# A minibinder against a Legionella phage-related protein

The target was a phage-related protein from Legionella, possibly a single domain of it.

Target sequence: MYLRKILTAVFYRKPNGIEPVRAWLKLLSKSDKKIIGEDIREVEYHWPIGMPKVKYLDKKLWEVRSDVTENKTARIFFTTDKNNMILLHGLFKKSRKTPPKDLEIAHERKDNALKSGGG

Starting binder: DDEDEVQIKFMKLLAKFRYPNITPEELAKKFIEFFGEDSYKKFMKSKGLKSPESLYKLILKAAKQ

Predicted complex (target, then binder):
Amino acid sequence: MYLRKILTAVFYRKPNGIEPVRAWLKLLSKSDKKIIGEDIREVEYHWPIGMPKVKYLDKKLWEVRSDVTENKTARIFFTTDKNNMILLHGLFKKSRKTPPKDLEIAHERKDNALKSGGG
Amino acid sequence: DDEDEVQIKFMKLLAKFRYPNITPEELAKKFIEFFGEDSYKKFMKSKGLKSPESLYKLILKAAKQ
Repeated sequence: MYLRKILTAVFYRKPNGIEPVRAWLKLLSKSDKKIIGEDIREVEYHWPIGMPKVKYLDKKLWEVRSDVTENKTARIFFTTDKNNMILLHGLFKKSRKTPPKDLEIAHERKDNALKSGGG
Repeated sequence: DDEDEVQIKFMKLLAKFRYPNITPEELAKKFIEFFGEDSYKKFMKSKGLKSPESLYKLILKAAKQ
């Protein structure tokens, strides 16, 4: 028996062509990118998955958390559409709660992604 | 697609791939584990459900049979 990918991670793309999560990942160290990539892959192959790796927030918004180097936690917001895991916004943890601005960005991008990809 | 449909789909997949022999009580516990108790109460109220058995029926025994 072989593992089947349940979701495929894709980058949300803004109208101007920029993919914010891809750009954010390029700023990170090789080690941090590797850890985050492995956690995203875990979601792809083992969906549905929950705490501590993935948290449902509300209104089709999910968050994957990666404990990376230097005692940092990366938070990457995503939504699902069909078999896609659409990566919307990434940040490092600065508090226990997600900052309101980052939630607004994630929800706006989610709404845009689901509008254009809605079937 | 409202939040209820996200939760139903998630719970169907969870039972199918992780817990094929899940009981009604265990399904309710898993719902709370993944979405929180407030979300569970809201879901149950919105669907008019009063017991783990009714939740189980909605999620796993729906009229597709």

All structures and effects described here came from prediction rather than measurement, and real binding may differ.

## The binder's first and second helices

With Phe17Tyr in the binder's first helix, predicted affinity was neither gained nor lost. The model could not place either the starting binder or this mutant on the target with confidence, so there were no contacts to compare. The starting design remained the reference.

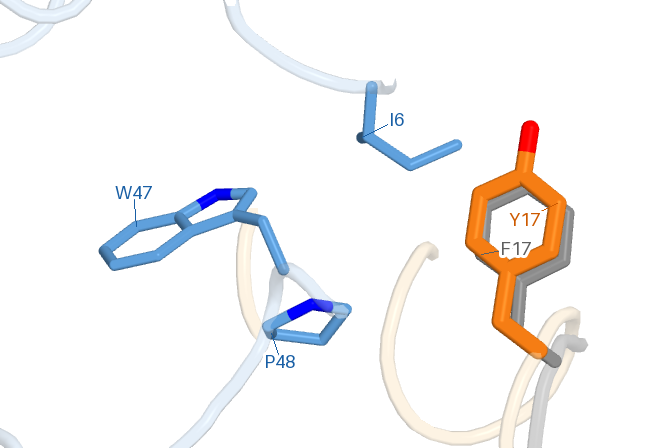
Binder Phe17Tyr near target Ile6, Trp47 and Pro48, with the old side chain in gray, the new one in orange and target residues in blue. These views use one predicted model apiece and draw its polar contacts as dashes; the text goes by what most predictions agree on, which may be fewer bonds.

When Leu13Ile was put into the same helix, predicted affinity fell. Isoleucine branches closer to the backbone and suits a helix less well than leucine, but with neither design reliably docked, that explanation was only a guess. The mutation was dropped.

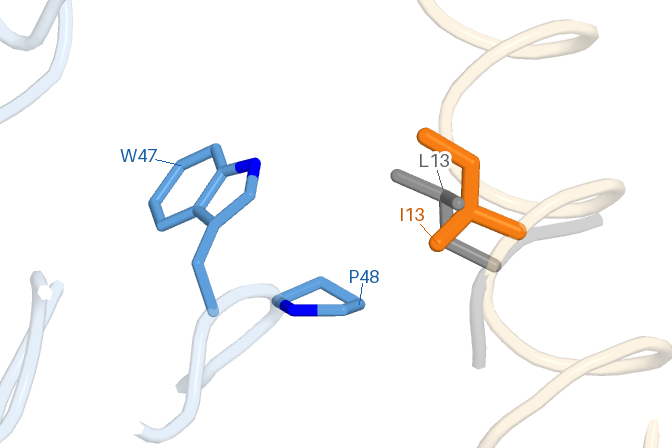
Binder Leu13Ile beside target Trp47 and Pro48.

The model estimated that Lys9Gln/Phe35Arg diminished binding. This pair removed a positive charge from the first helix and replaced an aromatic ring with one in the second. The binding mode stayed uncertain, leaving no contacts to explain the loss, and the reference was unchanged.

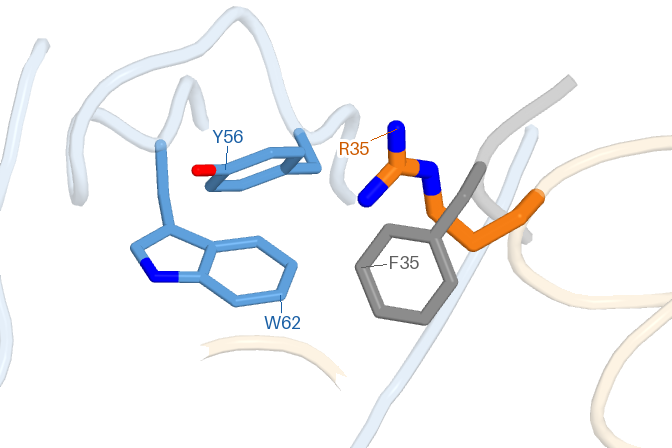
Binder Phe35Arg with target Tyr56 and Trp62.

Computationally, the binder carrying Phe17Arg/Phe34Gln bound far more favorably than the reference, and a well-defined complex appeared. Arg17, in the first helix, lay against target Ile6 and Pro48 and hydrogen-bonded to the backbone of Trp47. Gln34, in the second, rested on target Gly50 and hydrogen-bonded to the backbone of Met51 and Val54.

Both new side chains thus engaged the target's main chain in a way that a phenyl ring cannot. Those directional bonds plausibly fixed the binder's orientation, although the credit could not be divided between the mutations. This double mutant became the reference.

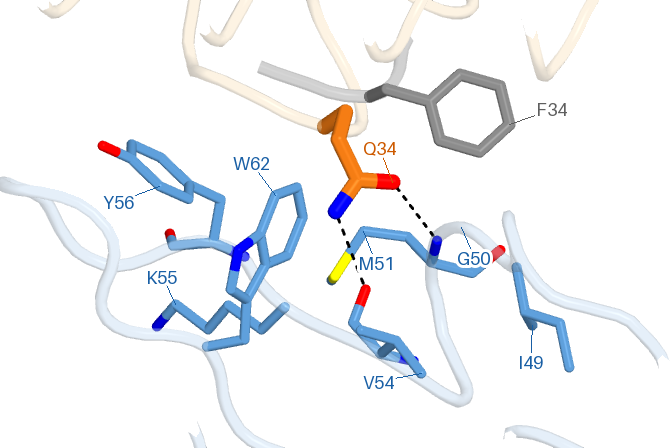
Binder Phe34Gln among target Gly50, Met51, Val54 and their neighbors.

## Around target Tyr56 and Lys60

Glu3Phe, near the start of the first helix, was a large predicted regression. Binder Glu3 had leaned on target Tyr56 while hydrogen-bonding to it and to the backbone of Lys59. Phenylalanine kept the packing but lost the hydrogen bonds. Since nothing else was mutated, the polar bonds appeared to matter much more than covering the tyrosine, and Glu3 was retained.

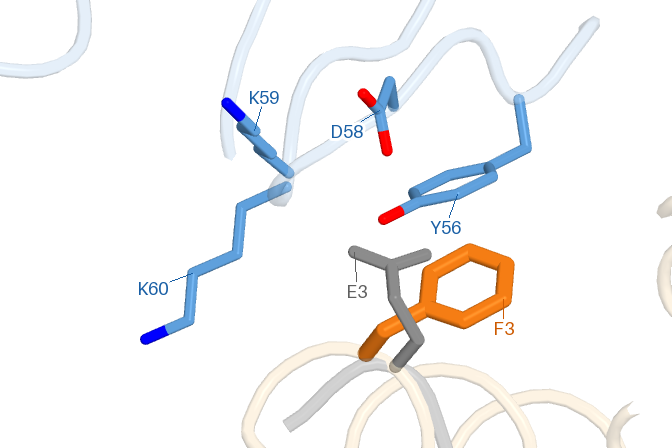
Binder Glu3Phe facing target Tyr56, Asp58, Lys59 and Lys60.

The binder was next changed by Asp2Glu/Ala15Val, and predicted binding was enhanced. Asp2 had made no lasting contact, whereas Glu2, longer by one methylene, lay against target Lys60 and formed a salt bridge with it. Position 15, also in the first helix, stayed clear of the target as either alanine or valine. The salt bridge was the likelier explanation, though it was not tested alone. Both mutations entered the reference.

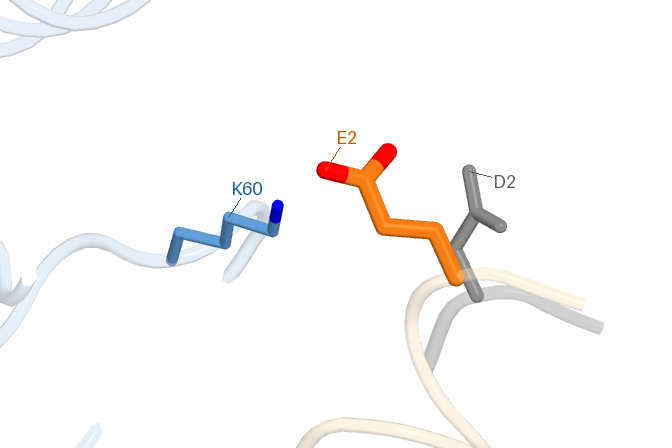
Binder Asp2Glu next to target Lys60.

As a result of Glu3Arg/Gln34His, much of the predicted affinity was lost, and the complex was no longer well defined. Arginine reversed the charge of the binder residue that had bonded to target Tyr56 and Lys59, beside a lysine-bearing loop. Histidine put a rigid ring where Gln34 had reached the backbone of Met51 and Val54 and, in this reference, touched both Gly50 and Trp62. Either change could have been responsible, and neither was kept.

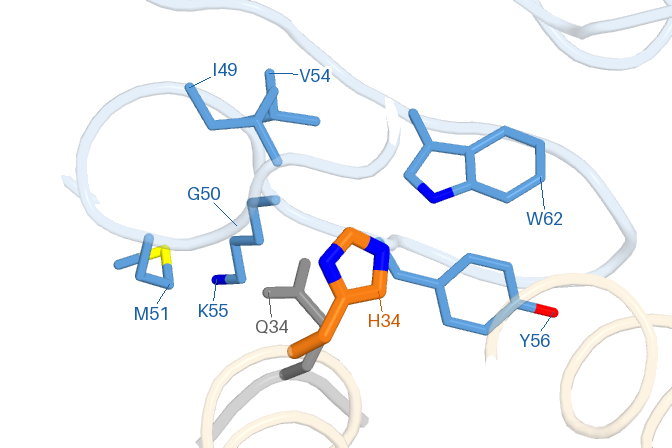
Binder Gln34His with target Gly50, Met51, Val54 and Trp62.

## The target loop around Pro48

When Glu2His/Arg18Ala went into the binder, predicted affinity fell steeply. His2 did not maintain the contact or the salt bridge with target Lys60. Further along the first helix, Arg18 had rested on target Pro48 and hydrogen-bonded to its backbone, whereas the short Ala18 made no persistent contact. The helix had lost a polar attachment at each end, which probably accounted for the drop, and the reference stood.

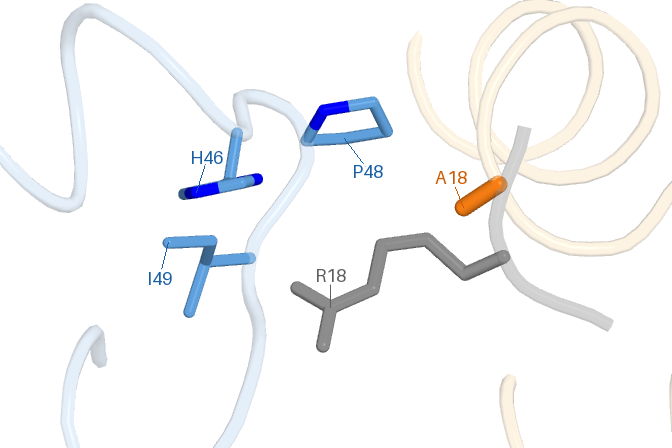
Binder Arg18Ala near target His46, Pro48 and Ile49.

The model estimated that Arg18Ala/Gln34Arg greatly diminished binding, and it no longer settled on a dependable complex. Alanine again removed the side chain that had bonded to target Pro48. Arginine at binder position 34 could still donate hydrogen bonds, but it was perhaps too long for the site glutamine had occupied by Gly50, or repelled by the nearby target lysines. Its own cost could not be separated from that of Ala18, and the pair was discarded.

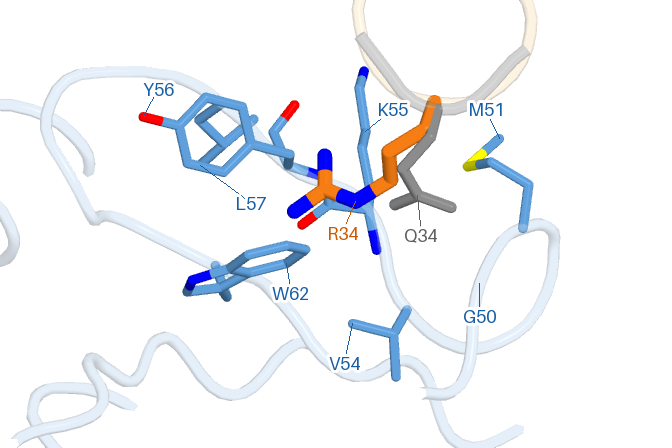
Binder Gln34Arg laid onto the earlier design's pose, with target Gly50, Met51, Val54, Tyr56 and Trp62.

In the calculations, the binder carrying Leu14Asn/Arg18Ile bound less favorably than the reference. Ile18 still touched target Pro48 but could not hydrogen-bond to it. Asn14 preserved the leucine's contact with that proline and added a bond to its backbone, while binder Phe10 lost contact with target Ile49. Moving the hydrogen bond one helical turn back may have compensated in part, but the mutant was not adopted.

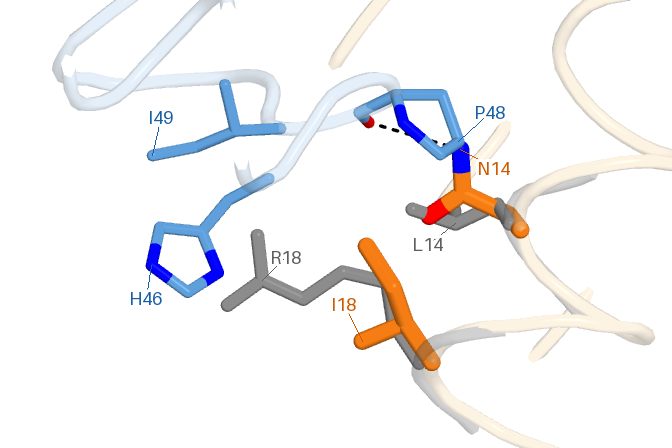
Binder Leu14Asn/Arg18Ile alongside target His46, Pro48 and Ile49.

Arg18Glu/Glu33Ile was a major step back in predicted binding. Glu18 had no stable contact with the target, consistent with a carboxylate being unable to donate a hydrogen bond to a backbone carbonyl. Binder Arg17 gained bonds to the backbone of target His46 and Pro48 but let go of Ile6. In the second helix, Ile33 lay against target Met51 just as Glu33 had. The visible disruption therefore centered on positions 17 and 18, though Ile33 could not be cleared of blame. The reference was kept.

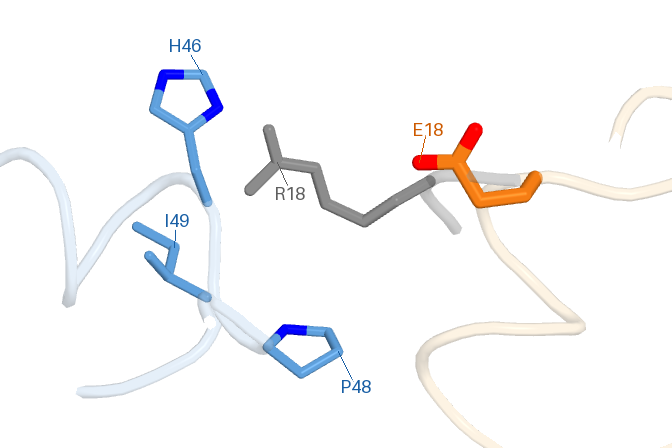
Binder Arg18Glu opposite target His46, Pro48 and Ile49.

Changing the binder by Leu13Ile/Arg18Pro led to severe predicted impairment, with no reliable docking. Both original residues had contacted target Pro48. Proline removed the arginine's hydrogen bond and may also have distorted the end of the helix, since it lacks a backbone NH. Leu13Ile had already fared poorly by itself in the starting design, so both mutations were suspect and both were set aside.

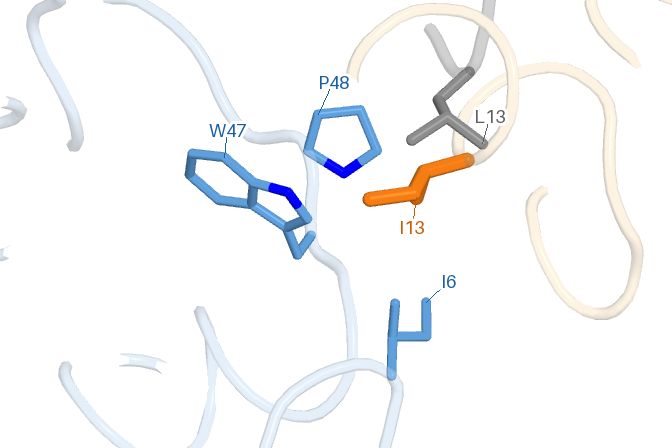
Binder Leu13Ile near target Ile6, Trp47 and Pro48.

## Along the first helix and beyond

With Glu3Leu/Leu14Ile, a great deal of predicted affinity was lost, along with any trustworthy placement on the target. Leucine, like phenylalanine before it, could not reproduce the hydrogen bonds from binder Glu3 to target Tyr56 and Lys59. Isoleucine also changed the shape of a side chain that had rested on target Pro48. The earlier Glu3Phe result suggested that losing the glutamate could be enough, leaving the effect of Ile14 unknown. Neither mutation was carried forward.

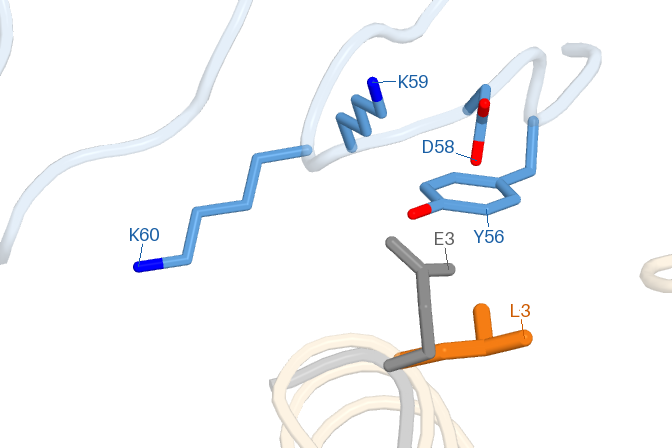
Binder Glu3Leu with target Tyr56, Asp58, Lys59 and Lys60.

When Ile8Phe was introduced into the first helix, predicted affinity rose. Neither side chain made sustained contact with the target, so direct interactions did not explain the gain. The larger ring may have altered packing within the binder. This mutant became the reference, and in its model Arg18 bonded to the backbone of target His46 instead of Pro48.

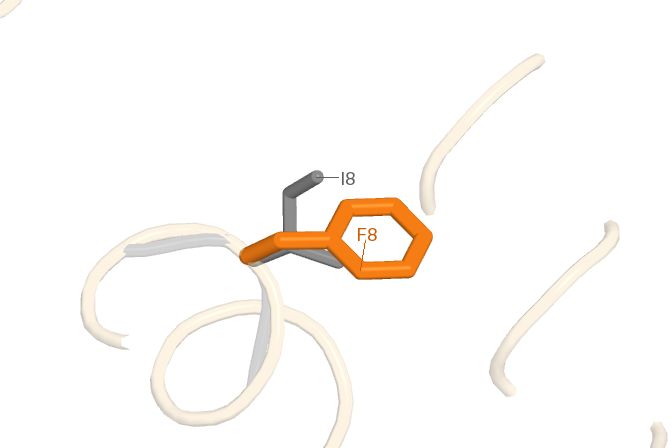
Binder Ile8Phe, with no target residue close enough to be drawn.

By the model's estimate, Arg17Leu/Arg18Met sharply diminished binding and left the binder's position uncertain. Arg17 had packed between target Ile6 and Pro48 and bonded to the backbone of Trp47, while Arg18 had bonded to that of His46. The replacements offered hydrocarbon surface but no hydrogen-bond donors, suggesting that hydrophobic contact alone was insufficient at this loop. Both arginines stayed.

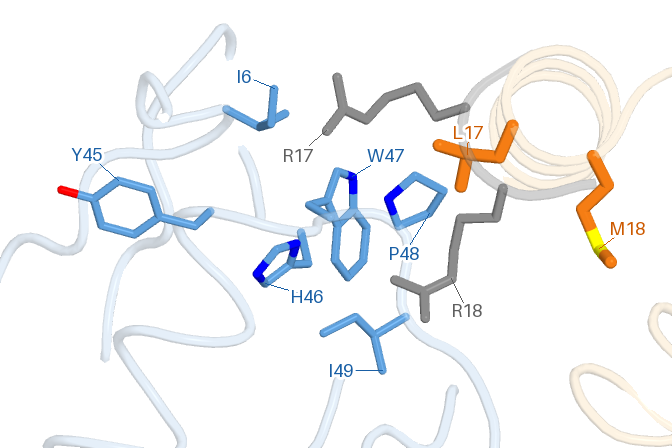
Binder Arg17Leu/Arg18Met laid onto the earlier design's pose, with target Ile6, His46, Trp47 and Pro48.

Computationally, the binder carrying Leu13Lys/Arg17Tyr compared very unfavorably with the reference. Lys13 still lay against target Pro48, as leucine had, but Tyr17 kept none of the arginine's contacts with Ile6, Trp47 or Pro48. Its rigid ring presumably could not present a hydroxyl where the flexible arginine had placed its donor. That pointed to position 17, although a charge at 13 may also have been costly, and the mutant was rejected.

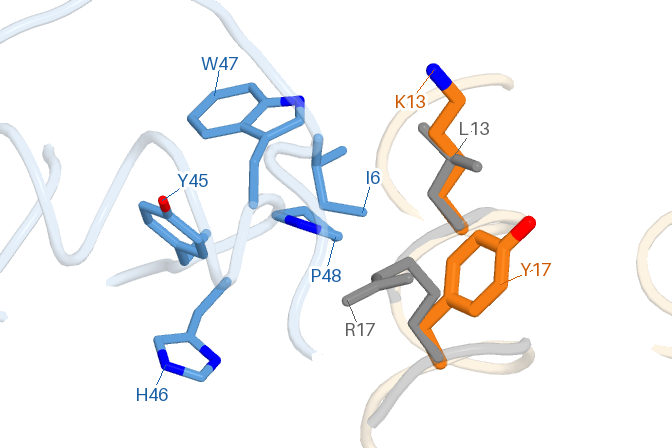
Binder Leu13Lys/Arg17Tyr beside target Ile6, Trp47 and Pro48.

Phe10Leu/Phe35Tyr marked a large regression in predicted binding, and no convincing complex remained. Binder Phe10 had nestled among target Trp47, Pro48, Ile49 and Trp62, while Phe35, from the second helix, had met Tyr56 and Trp62. Leucine may have underfilled this hydrophobic patch, and the tyrosine hydroxyl may have been hard to accommodate there. Their effects could not be separated, and both phenylalanines were retained.

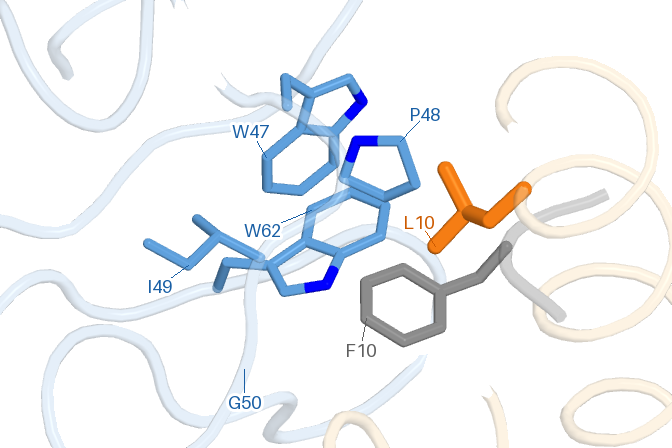
Binder Phe10Leu among target Trp47, Pro48, Ile49 and Trp62.

The binder was also changed by Ser51Asp, with no net effect on predicted binding. This binder loop position had no consistent contact with the target as serine or aspartate, so the added charge probably had little to act on. The reference remained as it was.

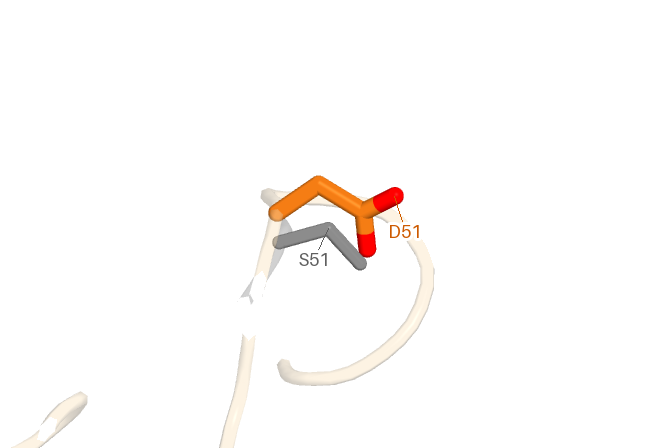
Binder Ser51Asp, with no target residue near enough to be shown.

## The complete interface

The best design overall carried Asp2Glu/Ile8Phe/Ala15Val/Phe17Arg/Phe34Gln. It was predicted to bind far better than the starting binder, through a confidently modelled interface.

Final binder: DEEDEVQFKFMKLLVKRRYPNITPEELAKKFIEQFGEDSYKKFMKSKGLKSPESLYKLILKAAKQ

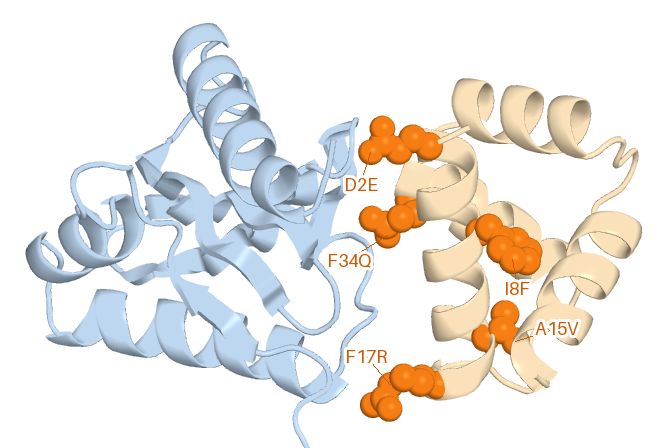
The whole final complex, with the target in pale blue, the binder in pale orange and side chains that differ from the start as orange spheres.

The predictions favored a hydrophobic center surrounded by well-placed polar side chains. In the center, binder Phe10 and Phe35 shared target Trp62 and extended to the Trp47–Ile49 loop and Tyr56, respectively. Binder Leu13 and Leu14 covered Pro48, Val6 met Tyr56 and Lys60, and Glu33 lay against Met51.

Around that center, the model preferred long hydrogen-bond donors, Arg17 and Arg18, for the backbone of target His46 to Pro48, and a neutral amide, Gln34, for the backbone of Met51 and Val54. At the start of the first helix it favored acids: Glu3 for target Tyr56 and the Lys59 backbone, and Glu2 for Lys60. Phe8 helped without any lasting target contact, while Val15 was never assessed alone.

The predictions argued against replacing these polar residues with hydrophobic ones, reversing their charges, putting histidine or arginine at binder position 34, or altering the central phenylalanines together. Most of those warnings came from double mutants, and the clearest evidence for a single interface side chain was for keeping Glu3.